Engineer: A histidine on the target sits surrounded by side chains from an 87-residue minibinder. The target is a transcriptional regulator from Burkholderiaceae, possibly a single domain of it.

Target sequence: MDLDTYLSQVGALTVAELRARMATFGYKVKSDAQLRQWRHRYAGRLPSPENCRGLELATGGVVTRQAMRPDDWHLIWPELADAPSTDAKEAA

Starting binder: GEEEEEEFDEEFYFLENIGLLERYEEMLEKAEEVEKELVFLVFSKGEEVGELAIERGVEPGDGNEEVQELFNEYMEEIEEEIEEYAQ

A model of the two together, with the target as the first chain:
């Protein structure tokens, strides 16, 4: 699930709450504005590979690294392409 | 290996250096509650202000009047648009 879809759900965390939760796992996002840029993909801006892992962890696996970096995730994490039969989206 | 994506925000780091980041984040939150197009407008105008501040060589804690005035004008205009959508 991508970040915008996650945050748009009823009962979802606010941007501020998600940022705070990422910090509890050791992923410090510099501002709420940066998280909003990732949410809306402003100017093609995406979370770094490290912050993609932080988003995945802070959302309990709902916001996936593949969803946040759809064009290059398999170059960064080739092991995810080799994991058939996960609940992750293998959009073949 | 993530520095490239986060460094694309250098104009926004600059807004923090001149004390505008809090107002900027507040405007983004208000716009996001109303209309996504307004969120992009806030992004675009904040980026423009940040570019001007870099061009002017504004330092941390430095209150450049031209940069501050431009930012305030842009945010006031956007805030009026937000209110129109919220009605």
């Amino acid at each position: 699930m991508d970040l915008d879809t996650y945050l748009s759900q009823v009962g979802a965390l606010t941007v501020a709450e998600l940022r705070a939760r990422m910090a509890t796992f050791g992923y410090k996002v510099k501002s709420d504005a940066q998280l909003r840029q990732w949410r809306h993909r402003y100017a093609g801006r995406l979370p770094s590979p490290e912050n993609c892992r932080g988003l995945e962890l802070a959302t309990g696996g709902v916001v996936t690294r593949q969803a946040m970096r759809p064009d290059d995730w398999h170059l960064i994490w080739p092991e995810l392409a080799d994991a058939p039969s996960t609940d992750a989206k293998e959009a073949a | 290996g993530e520095e490239e994506e986060e460094e694309f925000d250098e104009e926004f780091y600059f807004l923090e250096n001149i004390g505008l980041l809090e107002r900027y984040e507040e405007m983004l939150e208000k716009a996001e509650e109303v209309e996504k197009e307004l969120v992009f407008l806030v992004f675009s105008k904040g980026e423009e202000v940040g570019e001007l501040a870099i061009e002017r060589g504004v330092e941390p804690g430095d209150g450049n009047e031209e940069v501050q005035e431009l930012f305030n004008e842009y945010m006031e205009e956007i805030e009026e648009e937000i209110e129109e959508y919220a009605q």

How do they fit together?

Analyst: Every structure and binding outcome here is computed, not measured. That histidine, target H40, meets binder E32 in helix 2 and K36, V39, F40 and F43 in helix 3. Binder E32 also forms salt bridges with target R36 and R39, while the binder's opening loop and helix 1 reach target Q34, Q37 and R45. Each round is compared with the baseline, the best design so far.

Engineer: Rate E5->L + Y13->D: helps, hurts, or neutral?

Analyst: Neutral, by prediction, so the baseline stays. In the binder's loop, L5 gives up glutamate's contact with target L46 and salt bridge to R69, though binder E6 takes over that bridge. In helix 1, D13 replaces tyrosine's packing and hydrogen bond to target K30 with a salt bridge. These trades may cancel.

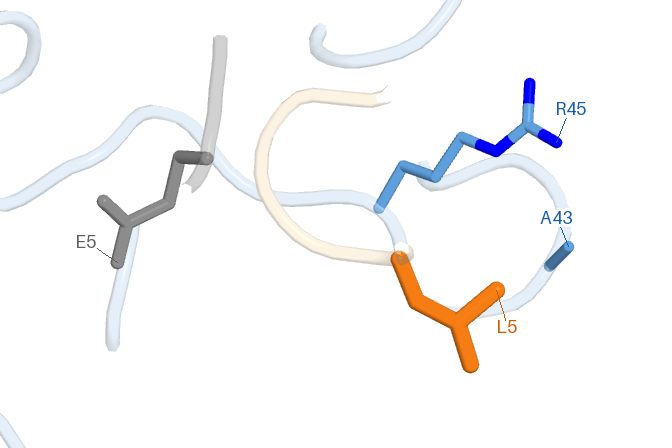
E5->L near target A43 and R45, the old binder overlaid on the new pose, with the old side chain gray, the new orange and target residues blue. Each close-up shows one of several predicted models, with close polar atoms joined by dashes; a bond that most other predictions lack is treated as absent in the text.

Engineer: True or false: with E2->K + E11->D, the binder no longer binds as well as the baseline.

Analyst: True, predicted binding is far worse, and no reliable binding arrangement emerges. Loop residue E2 only grazes target S48 and P49, as helix 1's E11 does target R45, so the old contacts don't explain so large a loss.

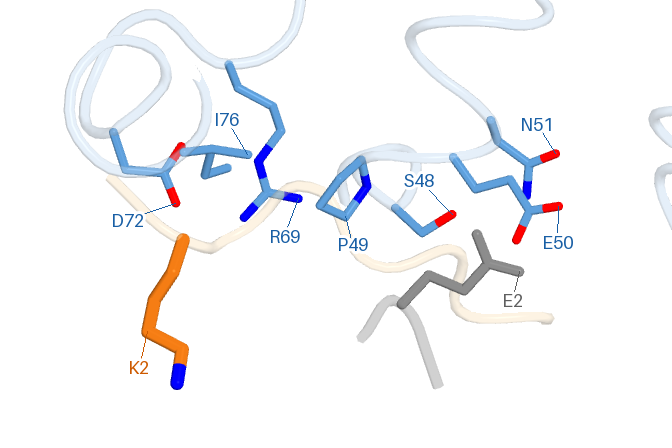
E2->K, overlaid on the earlier pose, near target S48, P49 and R69.

Engineer: In what direction, if any, would E6->F + V39->H move binding?

Analyst: Sharply downward in the prediction, leaving the binder's placement uncertain. The loop loses the glutamate that hydrogen-bonds to target N51, and helix 3 gets a larger, more polar residue where valine rests against target H40. Either could be responsible.

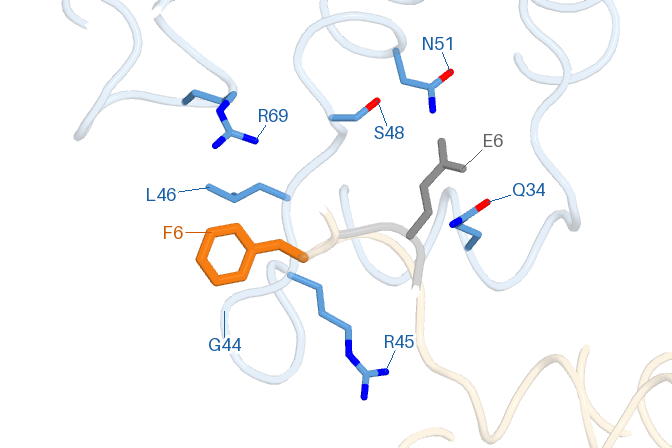
E6->F, overlaid on the earlier pose, near target S48, N51 and R69.

Engineer: Is L28->E + E32->D harmful or helpful to the complex?

Analyst: Very harmful, as modelled, with no trustworthy pose. In the baseline's helix 2, L28 lies against target A33 and R36, and E32 reaches target R36, R39 and H40. Glutamate may put charge where a nonpolar group fits, and the shorter aspartate may miss its partners.

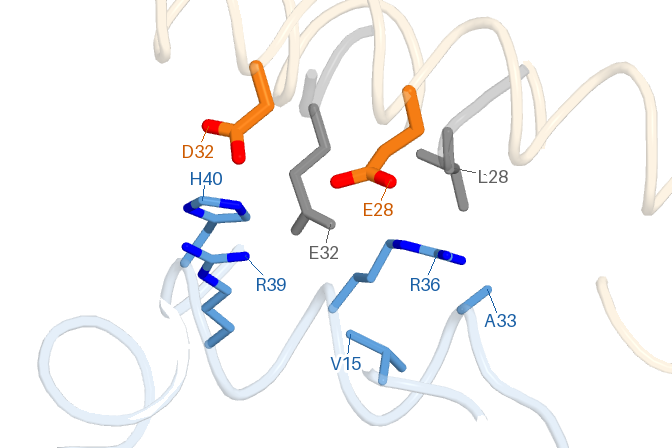
L28->E + E32->D with target A33, R36, R39 and H40.

Engineer: Is the E6->F + E32->A variant worse at binding than the baseline?

Analyst: Yes, it is predicted to be worse. F6 loses the hydrogen bond to target N51, and A32 merely brushes target R36, without glutamate's salt bridges or hydrogen bond. The drop is milder than with E6->F + V39->H, suggesting that V39->H contributes there.

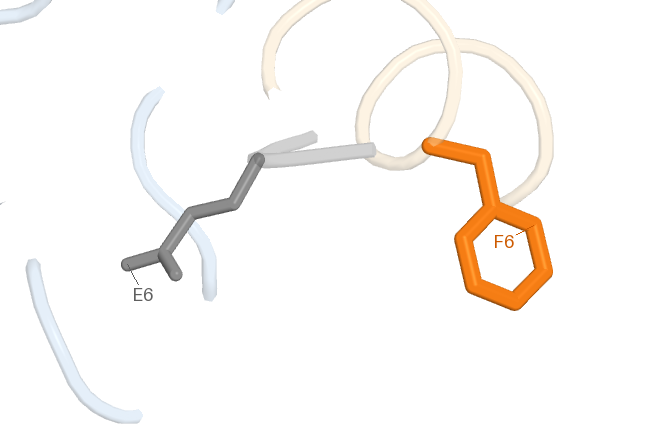
E6->F, the old binder overlaid on the new pose, with no target residue close enough to draw.

Engineer: So if I introduce F8->Y + F12->L, does binding go down?

Analyst: No, predicted binding goes up, and this becomes the baseline. The pose shifts: loop position 8 leaves target R45 for K30, S31 and Q34, while helix 1's position 12 adds target A33 and Q34 to its Q37 contact. Binder E7 gains hydrogen bonds to target S48, though some other loop contacts go. The smaller leucine may let the helix settle, and tyrosine may suit the polar patch, but their effects aren't separated.

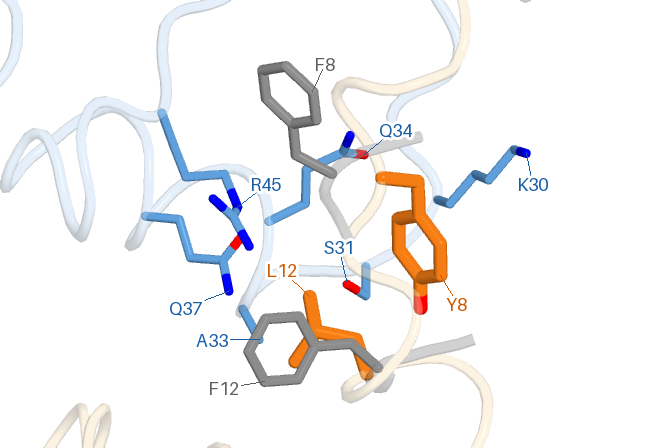
F8->Y + F12->L with target K30, S31, A33, Q34, Q37 and R45.

Engineer: Rate D9->H + F43->Y: helps, hurts, or neutral?

Analyst: It hurts, the prediction says. In the loop, H9 hydrogen-bonds to target R45 but loses aspartate's salt bridge there and its bond to target Q37. In helix 3, Y43 gains hydrogen bonds to the target backbone but stops packing against target R36 and H40. The new bonds apparently don't repay those losses.

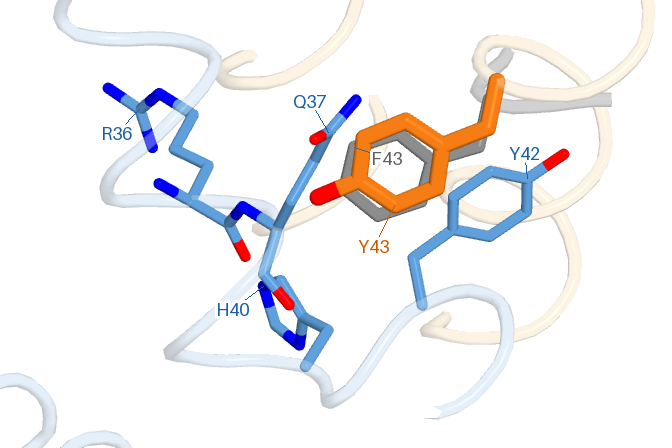
F43->Y with target R36, Q37, H40 and Y42.

Engineer: True or false: E25->D + E47->D binds less well than the baseline.

Analyst: False; it is expected to bind about as well, and the baseline stands. In helix 2, D25 loses hydrogen bonds to the backbone of target D32 and A33 but gains a salt bridge to target R36, perhaps in compensation. In helix 3, D47 keeps glutamate's packing and hydrogen bond with target Y42.

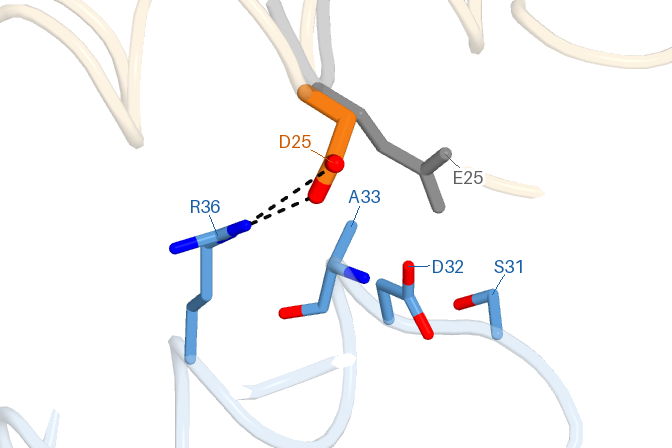
E25->D with target S31, D32, A33 and R36.

Engineer: Which way, if any, would S44->A + V58->I move binding?

Analyst: Computed binding stays put, as does the baseline. Serine and alanine alike only skim target Y42 from helix 3, and loop position 58 has no lasting target contact with either side chain.

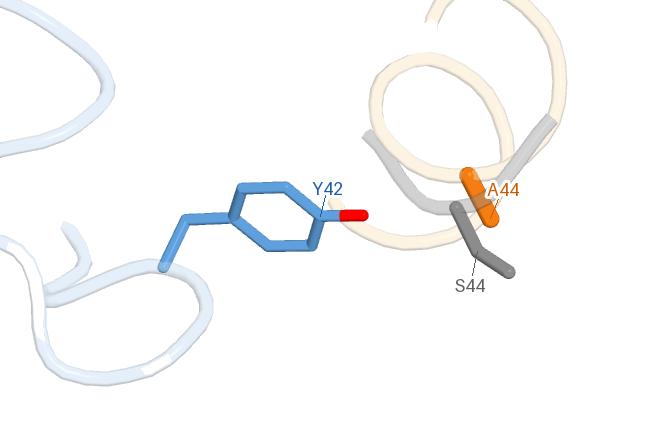
S44->A beside target Y42.

Engineer: Is E2->G + F40->Y harmful or helpful?

Analyst: Neither; it is predicted to be roughly neutral and isn't kept. Binder position 2 is free of the target before and after. Y40 preserves the ring's packing against target H40 and Y42, and adds a hydrogen bond to the H40 backbone without evident benefit.

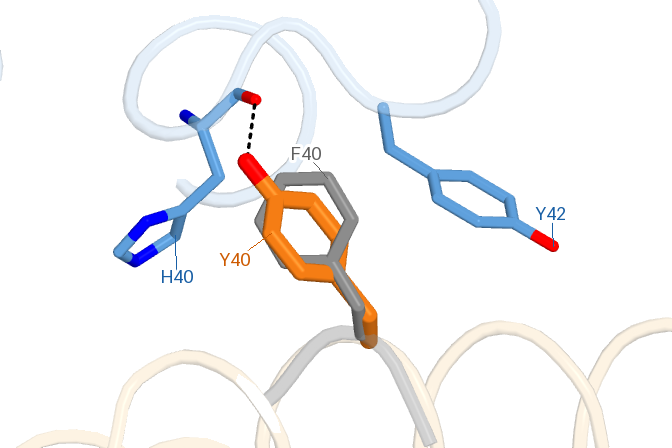
F40->Y with target H40 and Y42.

Engineer: Is E33->K + F40->Y worse than the baseline?

Analyst: No, it is modelled as equivalent, so nothing carries forward. Y40 again bonds to the backbone of target H40, though its contact with target Y42 lapses. The charge reversal in helix 2 falls where neither side chain engages the target.

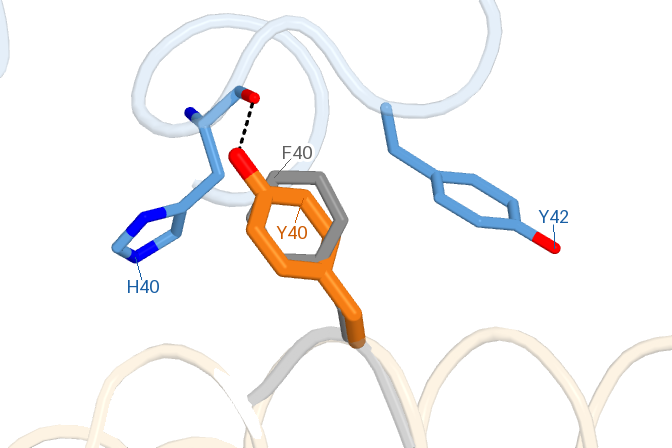
F40->Y beside target H40 and Y42.

Engineer: So if I introduce Y13->E + A86->L, does binding go down?

Analyst: No, predicted binding holds steady, and the baseline remains. Binder Y13 no longer holds target K30 in this pose, and E13 finds no partner either. Position 86, in helix 4, stays out of the interface.

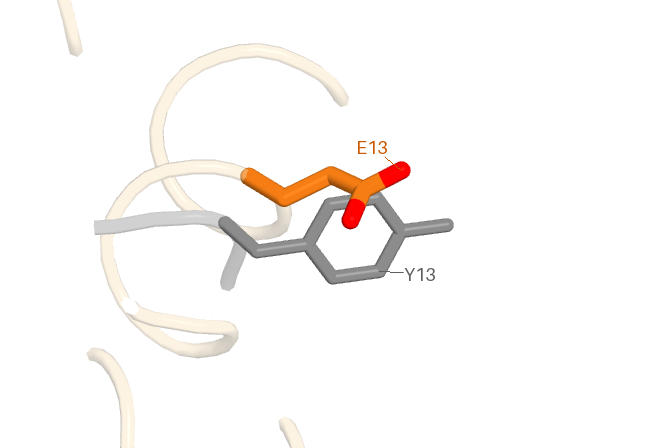
Y13->E, with no target residue near enough to show.

Engineer: Rate D9->P + I18->L: helps, hurts, or neutral?

Analyst: It helps in the prediction, and both substitutions join the baseline. P9 gives up aspartate's salt bridge to target R45 and hydrogen bond to Q37, and nestles against target Q34 and R45. Binder E6 replaces E7 at target P47 and S48, also reaching W38. Proline restricts the backbone and may favor this loop shape. Position 18 in helix 1 has no steady contact either way, but an indirect contribution is possible.

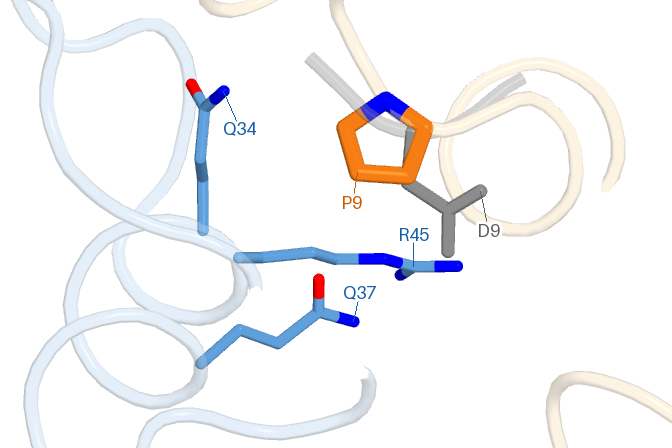
D9->P with target Q34, Q37 and R45.

Engineer: True or false: with E5->G + E29->R, binding falls short of the baseline.

Analyst: False; it is predicted to bind better and becomes the baseline. G5 loses glutamate's packing against target P49 and salt bridge to R69, only grazing S48. In helix 2, R29 has less contact with target R36 than glutamate does. These losses don't explain a gain, though glycine's flexibility might ease the loop's fit.

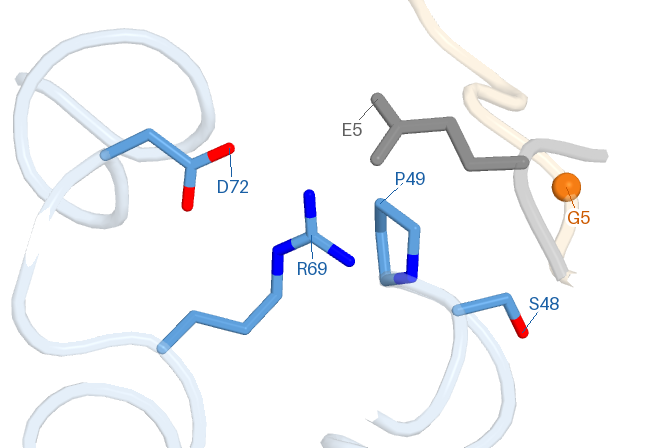
E5->G with target S48, P49, R69 and D72.

Engineer: In what direction, if any, would Y8->F + P9->D move binding?

Analyst: Downward, as computed. F8 lacks tyrosine's hydroxyl, and both the hydrogen bond to target S31 and the packing along K30, S31 and Q34 disappear. D9 regains its salt bridge to target R45, while binder E7 displaces E6 at target W38 and S48. Together, tyrosine and proline seem worth more than that bridge, and they stay.

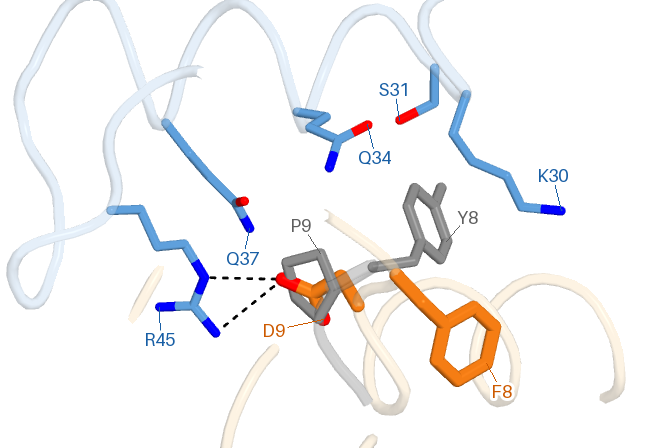
Y8->F + P9->D with target K30, S31, Q34, Q37 and R45.

Engineer: On this baseline, is E2->G + F40->Y harmful or helpful?

Analyst: Neither, by prediction, so it isn't adopted. G2 sheds only a faint contact with target P49. Y40 packs against target H40 and Y42 as phenylalanine does, and its extra hydrogen bond may merely replace one with water.

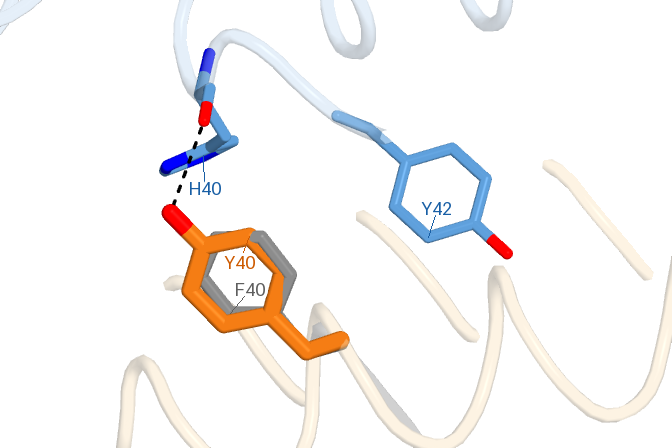
F40->Y next to target H40 and Y42.

Engineer: Is the F40->Y + E81->K variant worse at binding?

Analyst: No, its predicted binding is equivalent, leaving the baseline unchanged. Y40 repeats the same packing and backbone bond, and position 81 in helix 4 has no stable target partner with either charge.

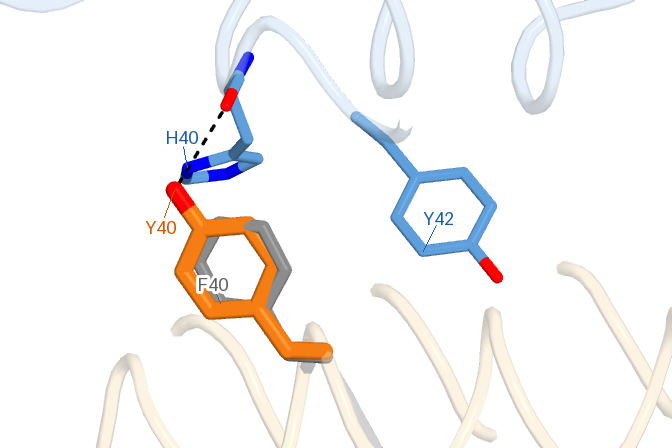
F40->Y alongside target H40 and Y42.

Engineer: So if I introduce R29->E + K30->R in the binder, does binding go down?

Analyst: No, modelled binding holds steady, and so does the baseline. E29 leans on target R36 again, while its helix 2 neighbor at position 30 stays off the target. This suggests, without isolating it, that E5->G matters more than E29->R in their shared gain.

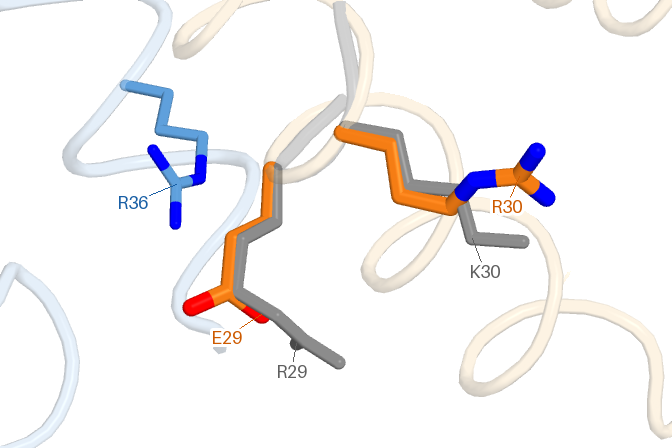
Binder R29->E + K30->R near target R36.

Engineer: Which design comes out best?

Analyst: The one carrying E5->G + F8->Y + D9->P + F12->L + I18->L + E29->R. It is predicted to bind far better than the start, with a confidently modelled interface.

Final binder: GEEEGEEYPEELYFLENLGLLERYEEMLRKAEEVEKELVFLVFSKGEEVGELAIERGVEPGDGNEEVQELFNEYMEEIEEEIEEYAQ

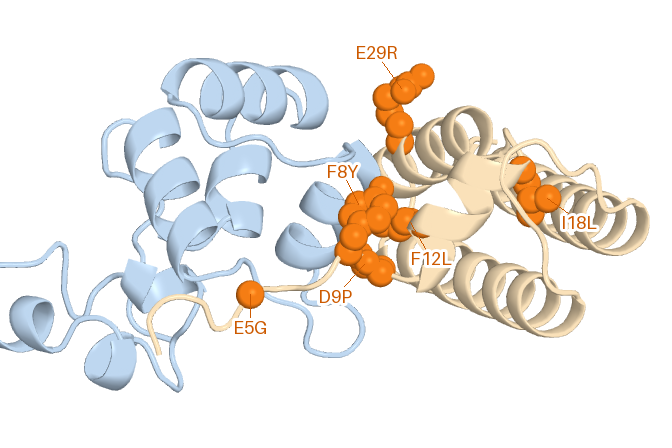
The whole final complex, target pale blue and binder pale orange, with side chains that differ from the start as orange spheres.

Engineer: What does this target want from a binder?

Analyst: The predictions favor nonpolar side chains around target H40 and Y42: binder V39, F43 and an aromatic ring at 40, either phenylalanine or tyrosine. Binder L12, Y24 and L28 cover target A33. Acids meet the target's arginines, with binder E32 reaching R36 and R39, and binder E11 and E47 pairing with R45.

In the binder's loop, they favor glycine at 5, tyrosine at 8 and proline at 9, with E6 against target W38 and S48. Substitutions away from the interface generally seem to matter little.

They argue against shortening or removing binder E32's side chain, adding charge at 28, making 39 or 43 more polar, or undoing Y8 and P9, though each warning rests on paired substitutions. E2->K + E11->D is also strongly disfavored, for unclear reasons. An added hydrogen bond or salt bridge does not reliably improve predicted binding, especially when it costs packing.